# Tuning a nanobody against a NIPSNAP protein

The surface this nanobody covers has two parts: a set of helical residues, both aromatic and charged, and a neighboring beta strand whose backbone is open to hydrogen bonding. It belongs to a NIPSNAP family protein from Actinomycetes.

Target sequence: MTAAPPRPIPVDVLDLVVLPAPDVDPWLESWRAEYLPGARERGLAVERVWRSWAGPDTVAVRILWSVRDTGAFYAARSAANRDPRVPAFWARTDAIAVERDRQVLQPVAEVPA

Starting nanobody, a VHH of 119 residues: QVKLQESGGGLVQPGESLTLSCAVSVRDITFNIMGWYRQAPGKQREMVASISYGGSTKYLDSVKGRFTVSRDNTKNTVKLQMNSLKPEDTAIYYCNAYYRTFSLERVYWGQGTQVTVSS

The predicted pose of the binder on its target:
């Protein structure tokens, strides 16, 4: 019987940004420089960044963040709402993105081998 | 399919007024925030005004006192009253709606409507 205290339930956040292929590398550079530092200060940790073809001339960028728990996620969202640089970054992204969303996810227990 | 459609743009003289309206293709979806952005040639898209479901508003500093955003939650519409228009207000104006639940955040944009204030 493992009687350890309950741990916080982590929250994963998955961003999707679908961009014209030529815009991907410049966008990732701006994301790294302009968005990522603030996101880290708000408690979002980058776990993985992927790209994949989404269509003939478009690429999907997916960014997986982890957050300690639901309370930390709501605190991060509240802090982002108070920082005008955040909506400005996403408005510039939306001017070139084909599609964008964010999913908030609960991790599933490790799948046995 | 959620679609946003702007109307009310046009060519006006300085000092005149325009009302922009944005209709949403479905009525049974609730948006946390609706609002208006604009983009002039060679410039980045910028927020002009936003309004929450509960009526809380934010404005770009240069339009405060001249522009008023409002929404009708039963019709799922958002309007921008633009008074005392100036040539620097010339831009394509985009309706914007932000859908947010615990598990999904998604933004919707209209196609834009041109506002031109002659000099």
């Amino acid at each position: 019987m493992t009687a350890a205290p309950p741990r916080p339930i982590p929250v994963d956040v998955l961003d999707l940004v679908v961009l014209p292929a030529p815009d991907v590398d410049p966008w990732l550079e701006s994301w790294r420089a302009e968005y990522l530092p603030g996101a880290r200060e708000r408690g979002l940790a980058v776990e993985r960044v992927w790209r994949s073809w989404a269509g003939p001339d478009t690429v999907a960028v997916r960014i997986l963040w982890s957050v300690r728990d639901t309370g930390a996620f709501y605190a991060a969202r509240s802090a982002a709402n108070r920082d005008p640089r955040v909506p400005a970054f996403w408005a510039r992204t939306d001017a070139i993105a084909v599609e964008r969303d964010r999913q908030v996810l609960q991790p599933v227990a490790e799948v046995p081998a | 399919q959620v679609k946003l459609q702007e109307s009310g743009g046009g060519l006006v003289q300085p000092g005149e007024s325009l009302t922009l309206s944005c209709a949403v293709s479905v009525r049974d979806i609730t948006f946390n925030i609706m609002g208006w952005y604009r983009q002039a040639p060679g410039k980045q898209r910028e927020m002009v005004a936003s309004i929450s479901y509960g009526g809380s508003t934010k404005y770009l500093d240069s339009v405060k006192g001249r522009f008023t955003v409002s929404r009708d939650n039963t019709k799922n519409t958002v309007k921008l009253q633009m008074n005392s228009l100036k040539p620097e207000d010339t831009a394509i104006y985009y309706c914007n709606a932000y859908y947010r639940t615990f598990s999904l955040e998604r933004v919707y944009w209209g196609q834009g409507t041109q506002v031109t204030v002659s000099s």

Residues are numbered sequentially along each chain, not by an antibody scheme. Every structure and outcome here comes from computation, with no affinity measured.

At the start, the binder's CDR3 loop runs along the target's strand at D101, R102 and V104, and reaches the target's T70, Y74 and R77. Binder framework residues Y37, Q44, R45 and W109 rest on the target's A91, R92, A95 and D94, respectively. Each trial modifies the best design so far and is compared with it.

## Trial 1: T101->S/S103->D

With T101->S/S103->D, the predicted interface rates far below the starting one. In CDR3, binder T101 only grazes target R77, while binder S103 makes a backbone hydrogen bond with target V104. The variant has no reliable pose, so we cannot see what becomes of either contact. The starting design stays.

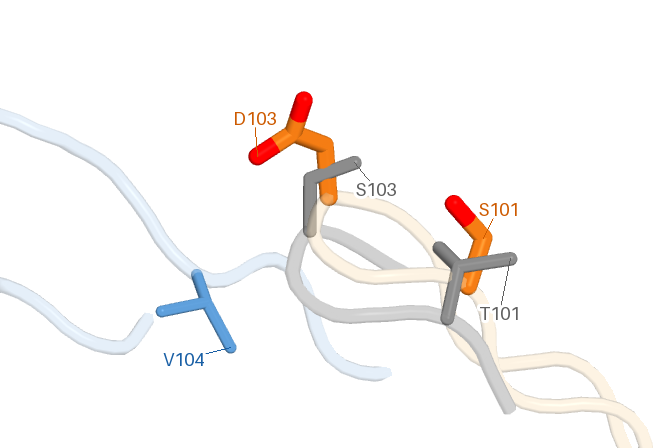
T101->S/S103->D laid onto the earlier pose near target V104, with old side chains gray, new ones orange and target residues blue. In every panel, a dashed line is a polar contact in that particular model; only those that persist from model to model count as bonds in the text.

## Trial 2: R100->W

After R100->W, the binder is predicted to hold the target more loosely. Binder R100, in CDR3, lies against target R77, bringing two positive charges together. Tryptophan removes that repulsion, yet the variant cannot be placed with confidence. Its bulky ring may suit this polar spot poorly, and it is dropped.

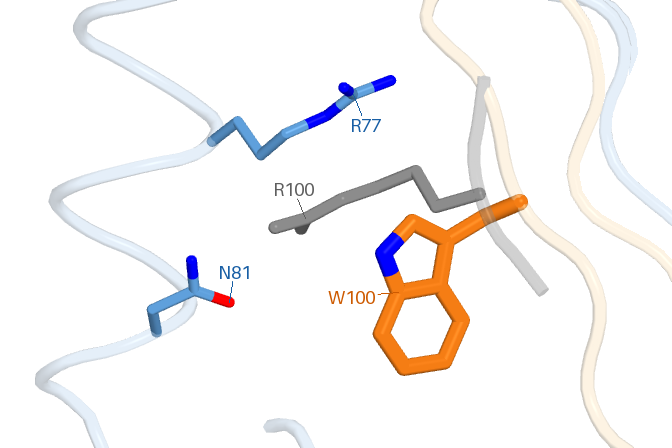
R100->W beside target R77 and N81.

## Trial 3: G54->D/R106->K

The G54->D/R106->K variant is predicted to bind more strongly. Binder position 54, in CDR2, makes no lasting target contact with either side chain. In CDR3, lysine at 106 lies against target D101 and forms a salt bridge with it, just as arginine does. The contacts do not explain the gain, and both substitutions carry forward.

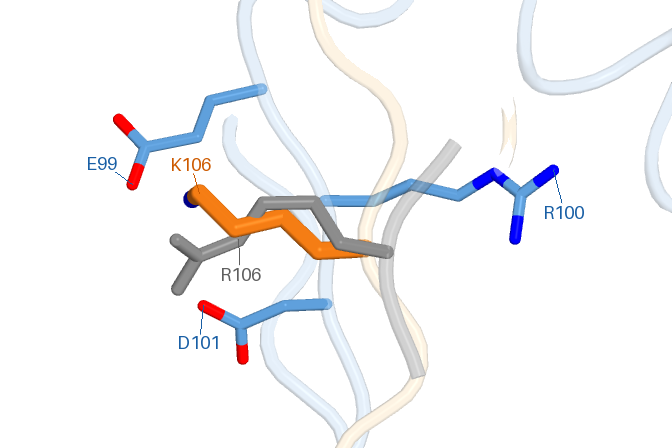
R106->K beside target E99, R100 and D101.

## Trial 4: S103->G

What S103->G does is sharply reduce predicted binding. The backbone hydrogen bond from binder 103 to target V104 survives, so no lost contact accounts for it. Glycine's flexibility may make this stretch of CDR3 harder to hold in a strand shape. Serine stays.

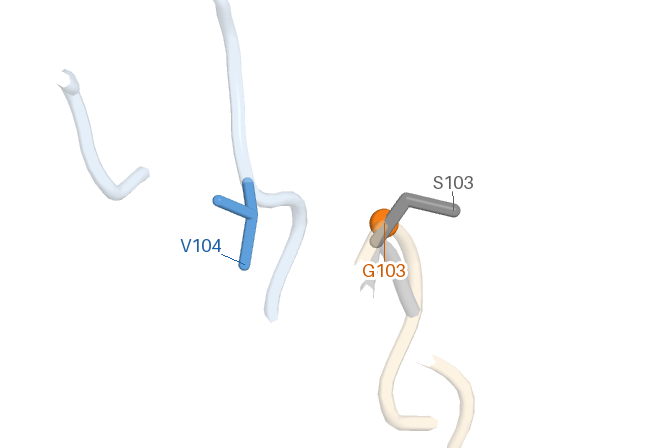
S103->G beside target V104.

## Trial 5: F102->L/K106->D

For F102->L/K106->D, predicted binding worsens greatly, and no dependable pose emerges. Binder F102 normally nestles against target T70, F73, Y74 and V104, with its backbone bonded to R77. Leucine gives up the aromatic ring, while aspartate at 106 would put an acid opposite target D101 in place of a salt bridge. Either could hurt, and neither is kept.

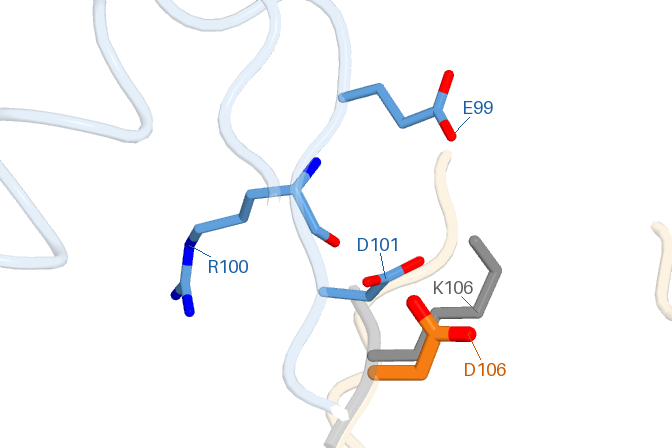
K106->D laid onto the earlier pose near target E99, R100 and D101.

## Trial 6: T101->G

The computed interface for T101->G rates above that of the best design so far. Binder 101 keeps its backbone hydrogen bond to target R77, while neighboring F102 loses its own. The loop may settle more comfortably without threonine's branched side chain, though no new contact confirms this. G101 carries forward.

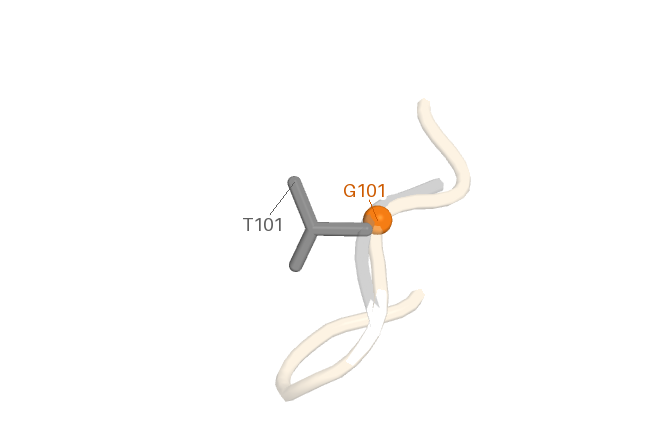
T101->G, with no target residue close enough to be drawn.

## Trial 7: F31->L/V107->S

After F31->L/V107->S, the modelled grip on the target is much looser. Binder 31, in CDR1, has no stable target contact before or after. In CDR3, serine at 107 keeps valine's backbone hydrogen bond to target R100 but no longer packs against that residue, which binder Y98 now touches. The lost packing is a possible cause, and the pair is discarded.

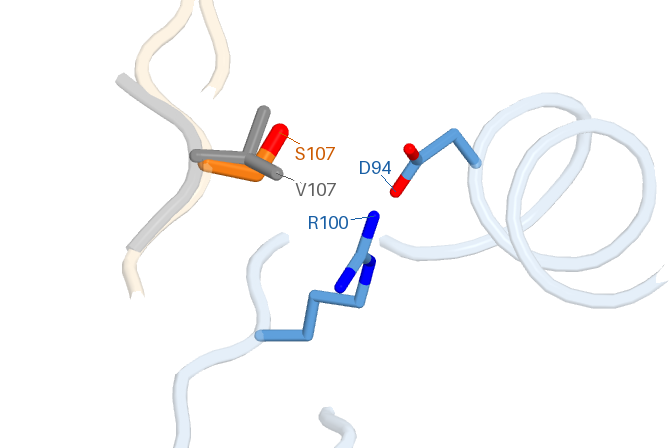
V107->S beside target D94 and R100.

## Trial 8: F31->L/S103->F

The F31->L/S103->F variant is expected to bind about as strongly as the best design so far, which stays. Binder L31 again makes no regular contact, and F103 preserves the backbone bond to target V104. Position 103 apparently has room for a large side chain. The result also points suspicion for trial 7 toward V107->S.

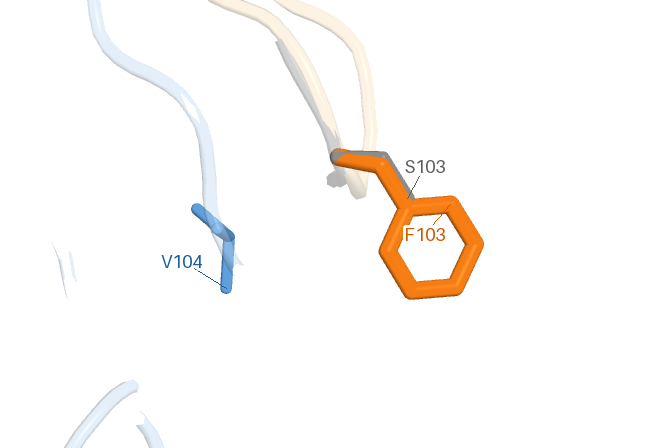
S103->F beside target V104.

## Trial 9: G101->R/F102->I

The effect of G101->R/F102->I is a steep drop in predicted binding. Binder R101 retains the backbone bond to target R77, but brings a positive side chain to that neighborhood. Where binder F102 packs against target T70 and Y74, isoleucine only brushes F73, Y74, R77 and V104, suggesting a poorer fit than the flat ring. Binder K106 gains a salt bridge to target E99, but the variant is set aside.

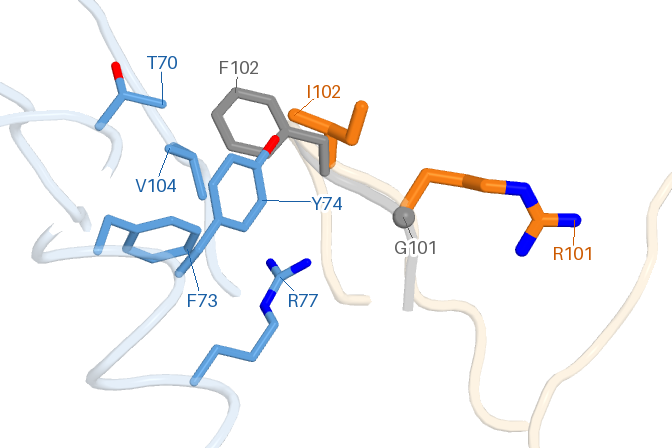
G101->R/F102->I among target T70, F73, Y74, R77 and V104.

## Trial 10: S103->G/K106->N

With S103->G/K106->N, predicted binding falls a long way, and the pose becomes uncertain. Neutral asparagine cannot reproduce binder K106's salt bridge to target D101. However, glycine at 103, opposite target V104, is already very costly alone in trial 4, so this says little about asparagine. Neither is kept.

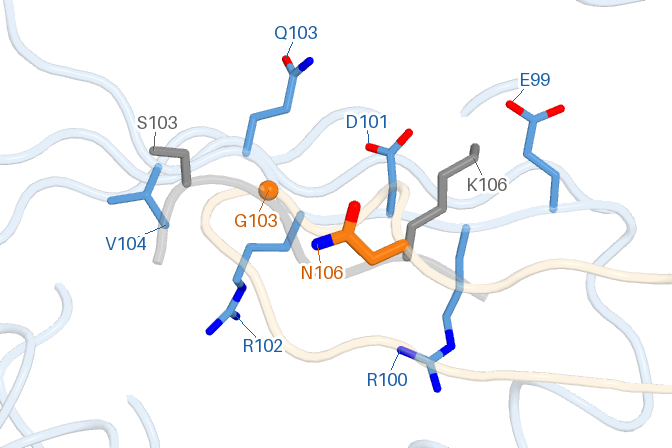
S103->G/K106->N laid onto the earlier pose along the target's E99 to V104.

## Trial 11: D54->G/R100->W

The modelled interface for D54->G/R100->W rates far below that of the best design so far. Binder 54 remains without a consistent contact. Binder W100 lies against target R77 and N81, but lacks arginine's hydrogen bond to N81.

Elsewhere, binder L104 gains packing on target D101, while binder Y37, F102 and V107 lose theirs on target D94, T70 and R100, respectively. Together with trial 2, this suggests that tryptophan unsettles the fit. The pair is dropped.

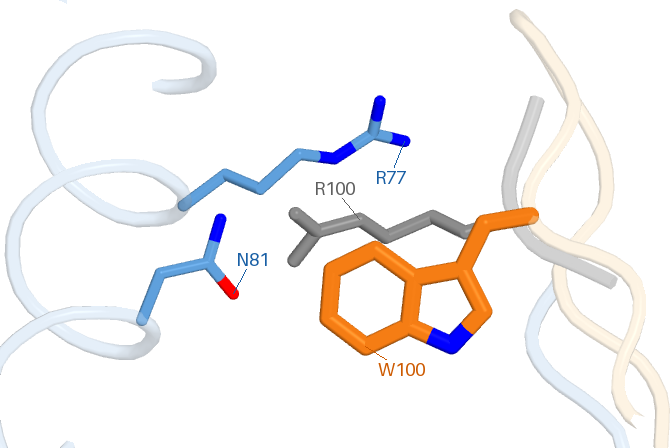
R100->W beside target R77 and N81.

## Trial 12: R100->T/L104->G

After R100->T/L104->G, the binder is predicted to hold on far more weakly, with no trustworthy pose. Threonine may be too short to reach target R77 and N81 as binder R100 does. Binder L104 only skims target D101, R102 and Q103, but glycine there could loosen the strand-pairing part of CDR3. The effects cannot be separated, and neither substitution stays.

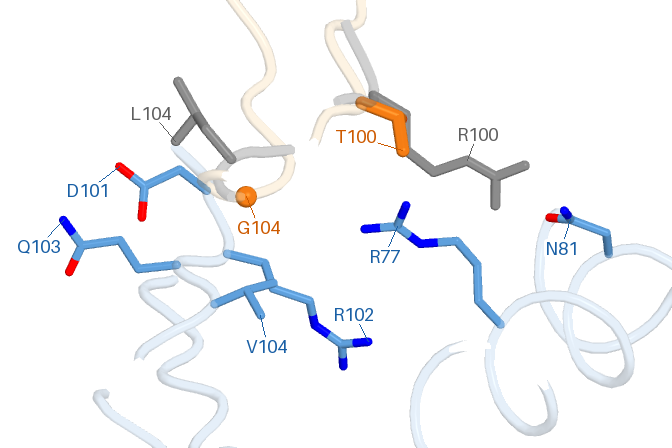
R100->T/L104->G near target R77, N81 and D101 to V104.

## Trial 13: I33->R

The I33->R variant has about the same predicted binding as the best design so far. Neither side chain at this CDR1 position engages the target steadily, which probably explains the tolerance. Binder F102 loses its contact with target T70 at no evident cost. I33 stays.

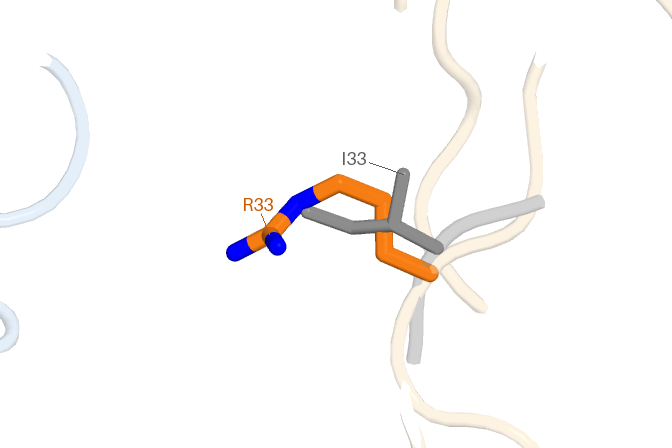
I33->R, with no target residue near enough to be drawn.

## Trial 14: R100->E/V107->S

What R100->E/V107->S does is boost predicted binding. Binder E100 keeps the packing on target R77 and the hydrogen bond to N81, and turns a like-charge pairing with R77 into a salt bridge. Binder S107 loses valine's backbone bond and packing with target R100, and only grazes that residue and D94.

The framework contacts shift too: binder Y37 moves from target D94 to A91, Q44 moves from I96 to R92, and R45 loses a hydrogen bond to D94's backbone. Binder L104 now packs on target D101. Given trial 7, the charge reversal is the likelier source of the gain, though it is not tested alone. Both substitutions carry forward.

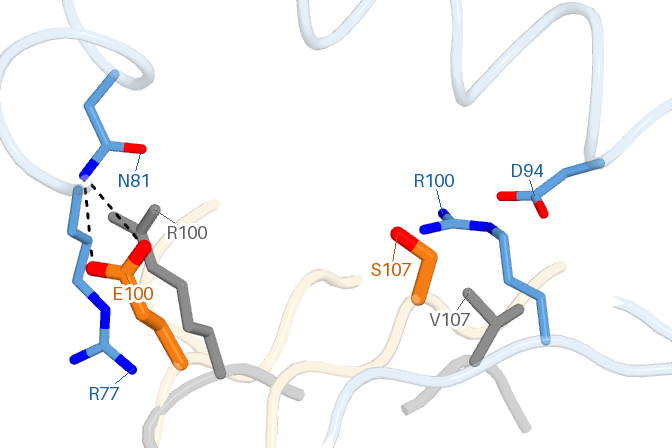
R100->E/V107->S beside target R77, N81, D94 and R100.

## Trial 15: G101->W/F102->W

For G101->W/F102->W, computed binding is much worse, and the binder has no convincing placement. Before the change, binder G101 bonds to target R77 through its backbone and F102 rests on target Y74. Two adjacent tryptophans may be more than this space can hold. The pair is discarded.

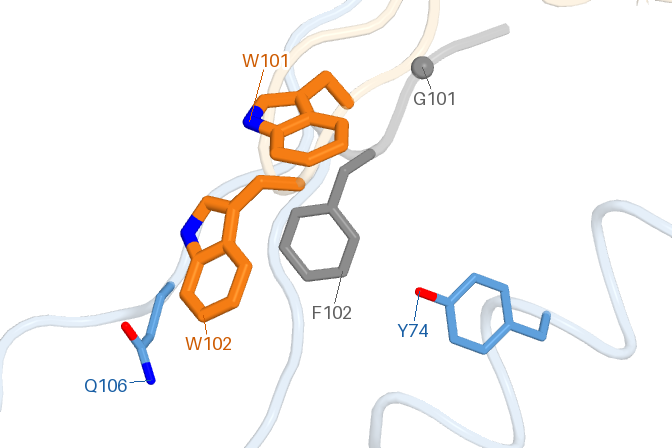
G101->W/F102->W near target Y74 and Q106.

## Trial 16: E100->N/L104->V

The predicted interface for E100->N/L104->V rates far lower, with no reliable pose. Asparagine is shorter than binder E100 and uncharged, so it cannot keep the salt bridge to target R77. Valine also shortens the side chain that binder L104 lays against target D101. Either loss could contribute, and both substitutions are dropped.

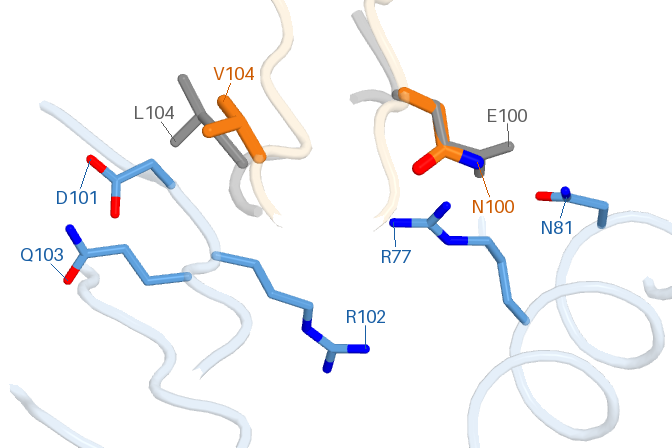
E100->N/L104->V laid onto the earlier pose near target R77, N81, D101, R102 and Q103.

## Trial 17: L104->R/E105->F

After L104->R/E105->F, the expected hold on the target is far looser, and the pose is unresolved. Binder E105 packs against target R77 and R102, forming a salt bridge with the first and a backbone bond with the second. Phenylalanine removes that charge, while arginine replaces the leucine resting on target D101. A more positive loop plausibly suits these target arginines poorly. Neither change is kept.

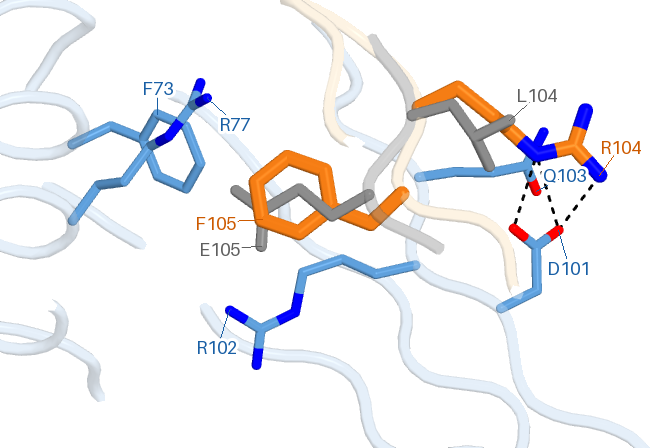
L104->R/E105->F near target F73, R77, D101, R102 and Q103.

## Trial 18: G101->D

The G101->D variant is predicted to bind about as well as the best design so far. Aspartate at binder 101 keeps the backbone hydrogen bond to target R77 and adds no salt bridge. Glycine is therefore not the only residue that fits, but it stays.

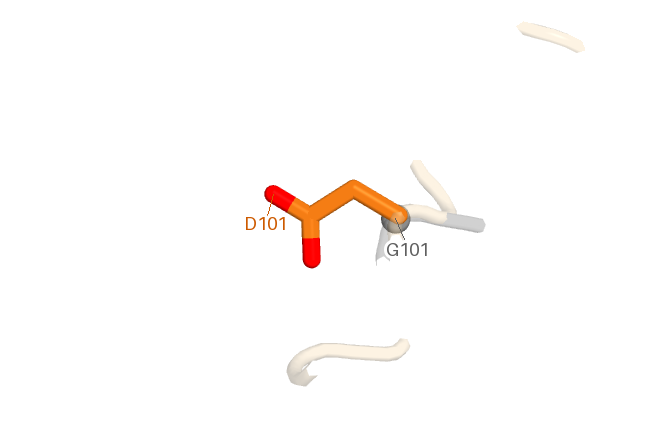
G101->D, with no target residue close enough to be shown.

## What this target wants

The best design overall comes from trial 14 and carries G54->D/R100->E/T101->G/R106->K/V107->S. Its modelled interface is confident, and its predicted binding is far better than at the start.

Final sequence: QVKLQESGGGLVQPGESLTLSCAVSVRDITFNIMGWYRQAPGKQREMVASISYDGSTKYLDSVKGRFTVSRDNTKNTVKLQMNSLKPEDTAIYYCNAYYEGFSLEKSYWGQGTQVTVSS

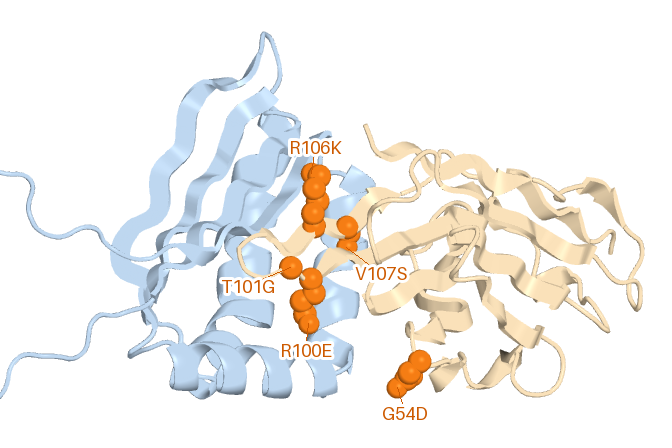
The final complex, with the target pale blue, the binder pale orange and side chains that differ from the start as orange spheres.

The predictions favor a CDR3 that meets target R77 with acids. Glutamates at binder 100 and 105 both form salt bridges with it, and E100 also bonds to target N81. Between them, binder 101 reaches R77 through its backbone and does well as glycine or aspartate. Phenylalanine at 102 rests on target Y74, and every replacement tried fares badly, though always alongside another substitution.

Along the target's strand, the models favor backbone pairing of binder 103 with V104 and binder 105 with R102. Position 103 accepts serine or, apparently, phenylalanine. Binder L104 and K106 lie against target D101, with the lysine finally hydrogen bonding to the backbone of target R100. Framework Y37, Q44, R45 and W109, never varied here, cover the target's A91, R92, D94 and A95.

The clearest things to avoid, by these predictions, are glycine at binder 103 and tryptophan at 100. Paired substitutions also caution against removing the charge at 100, 105 or 106, or crowding 101 and 102. Serine at 107 appears in an improved design only alongside E100, so it should not be assumed helpful by itself.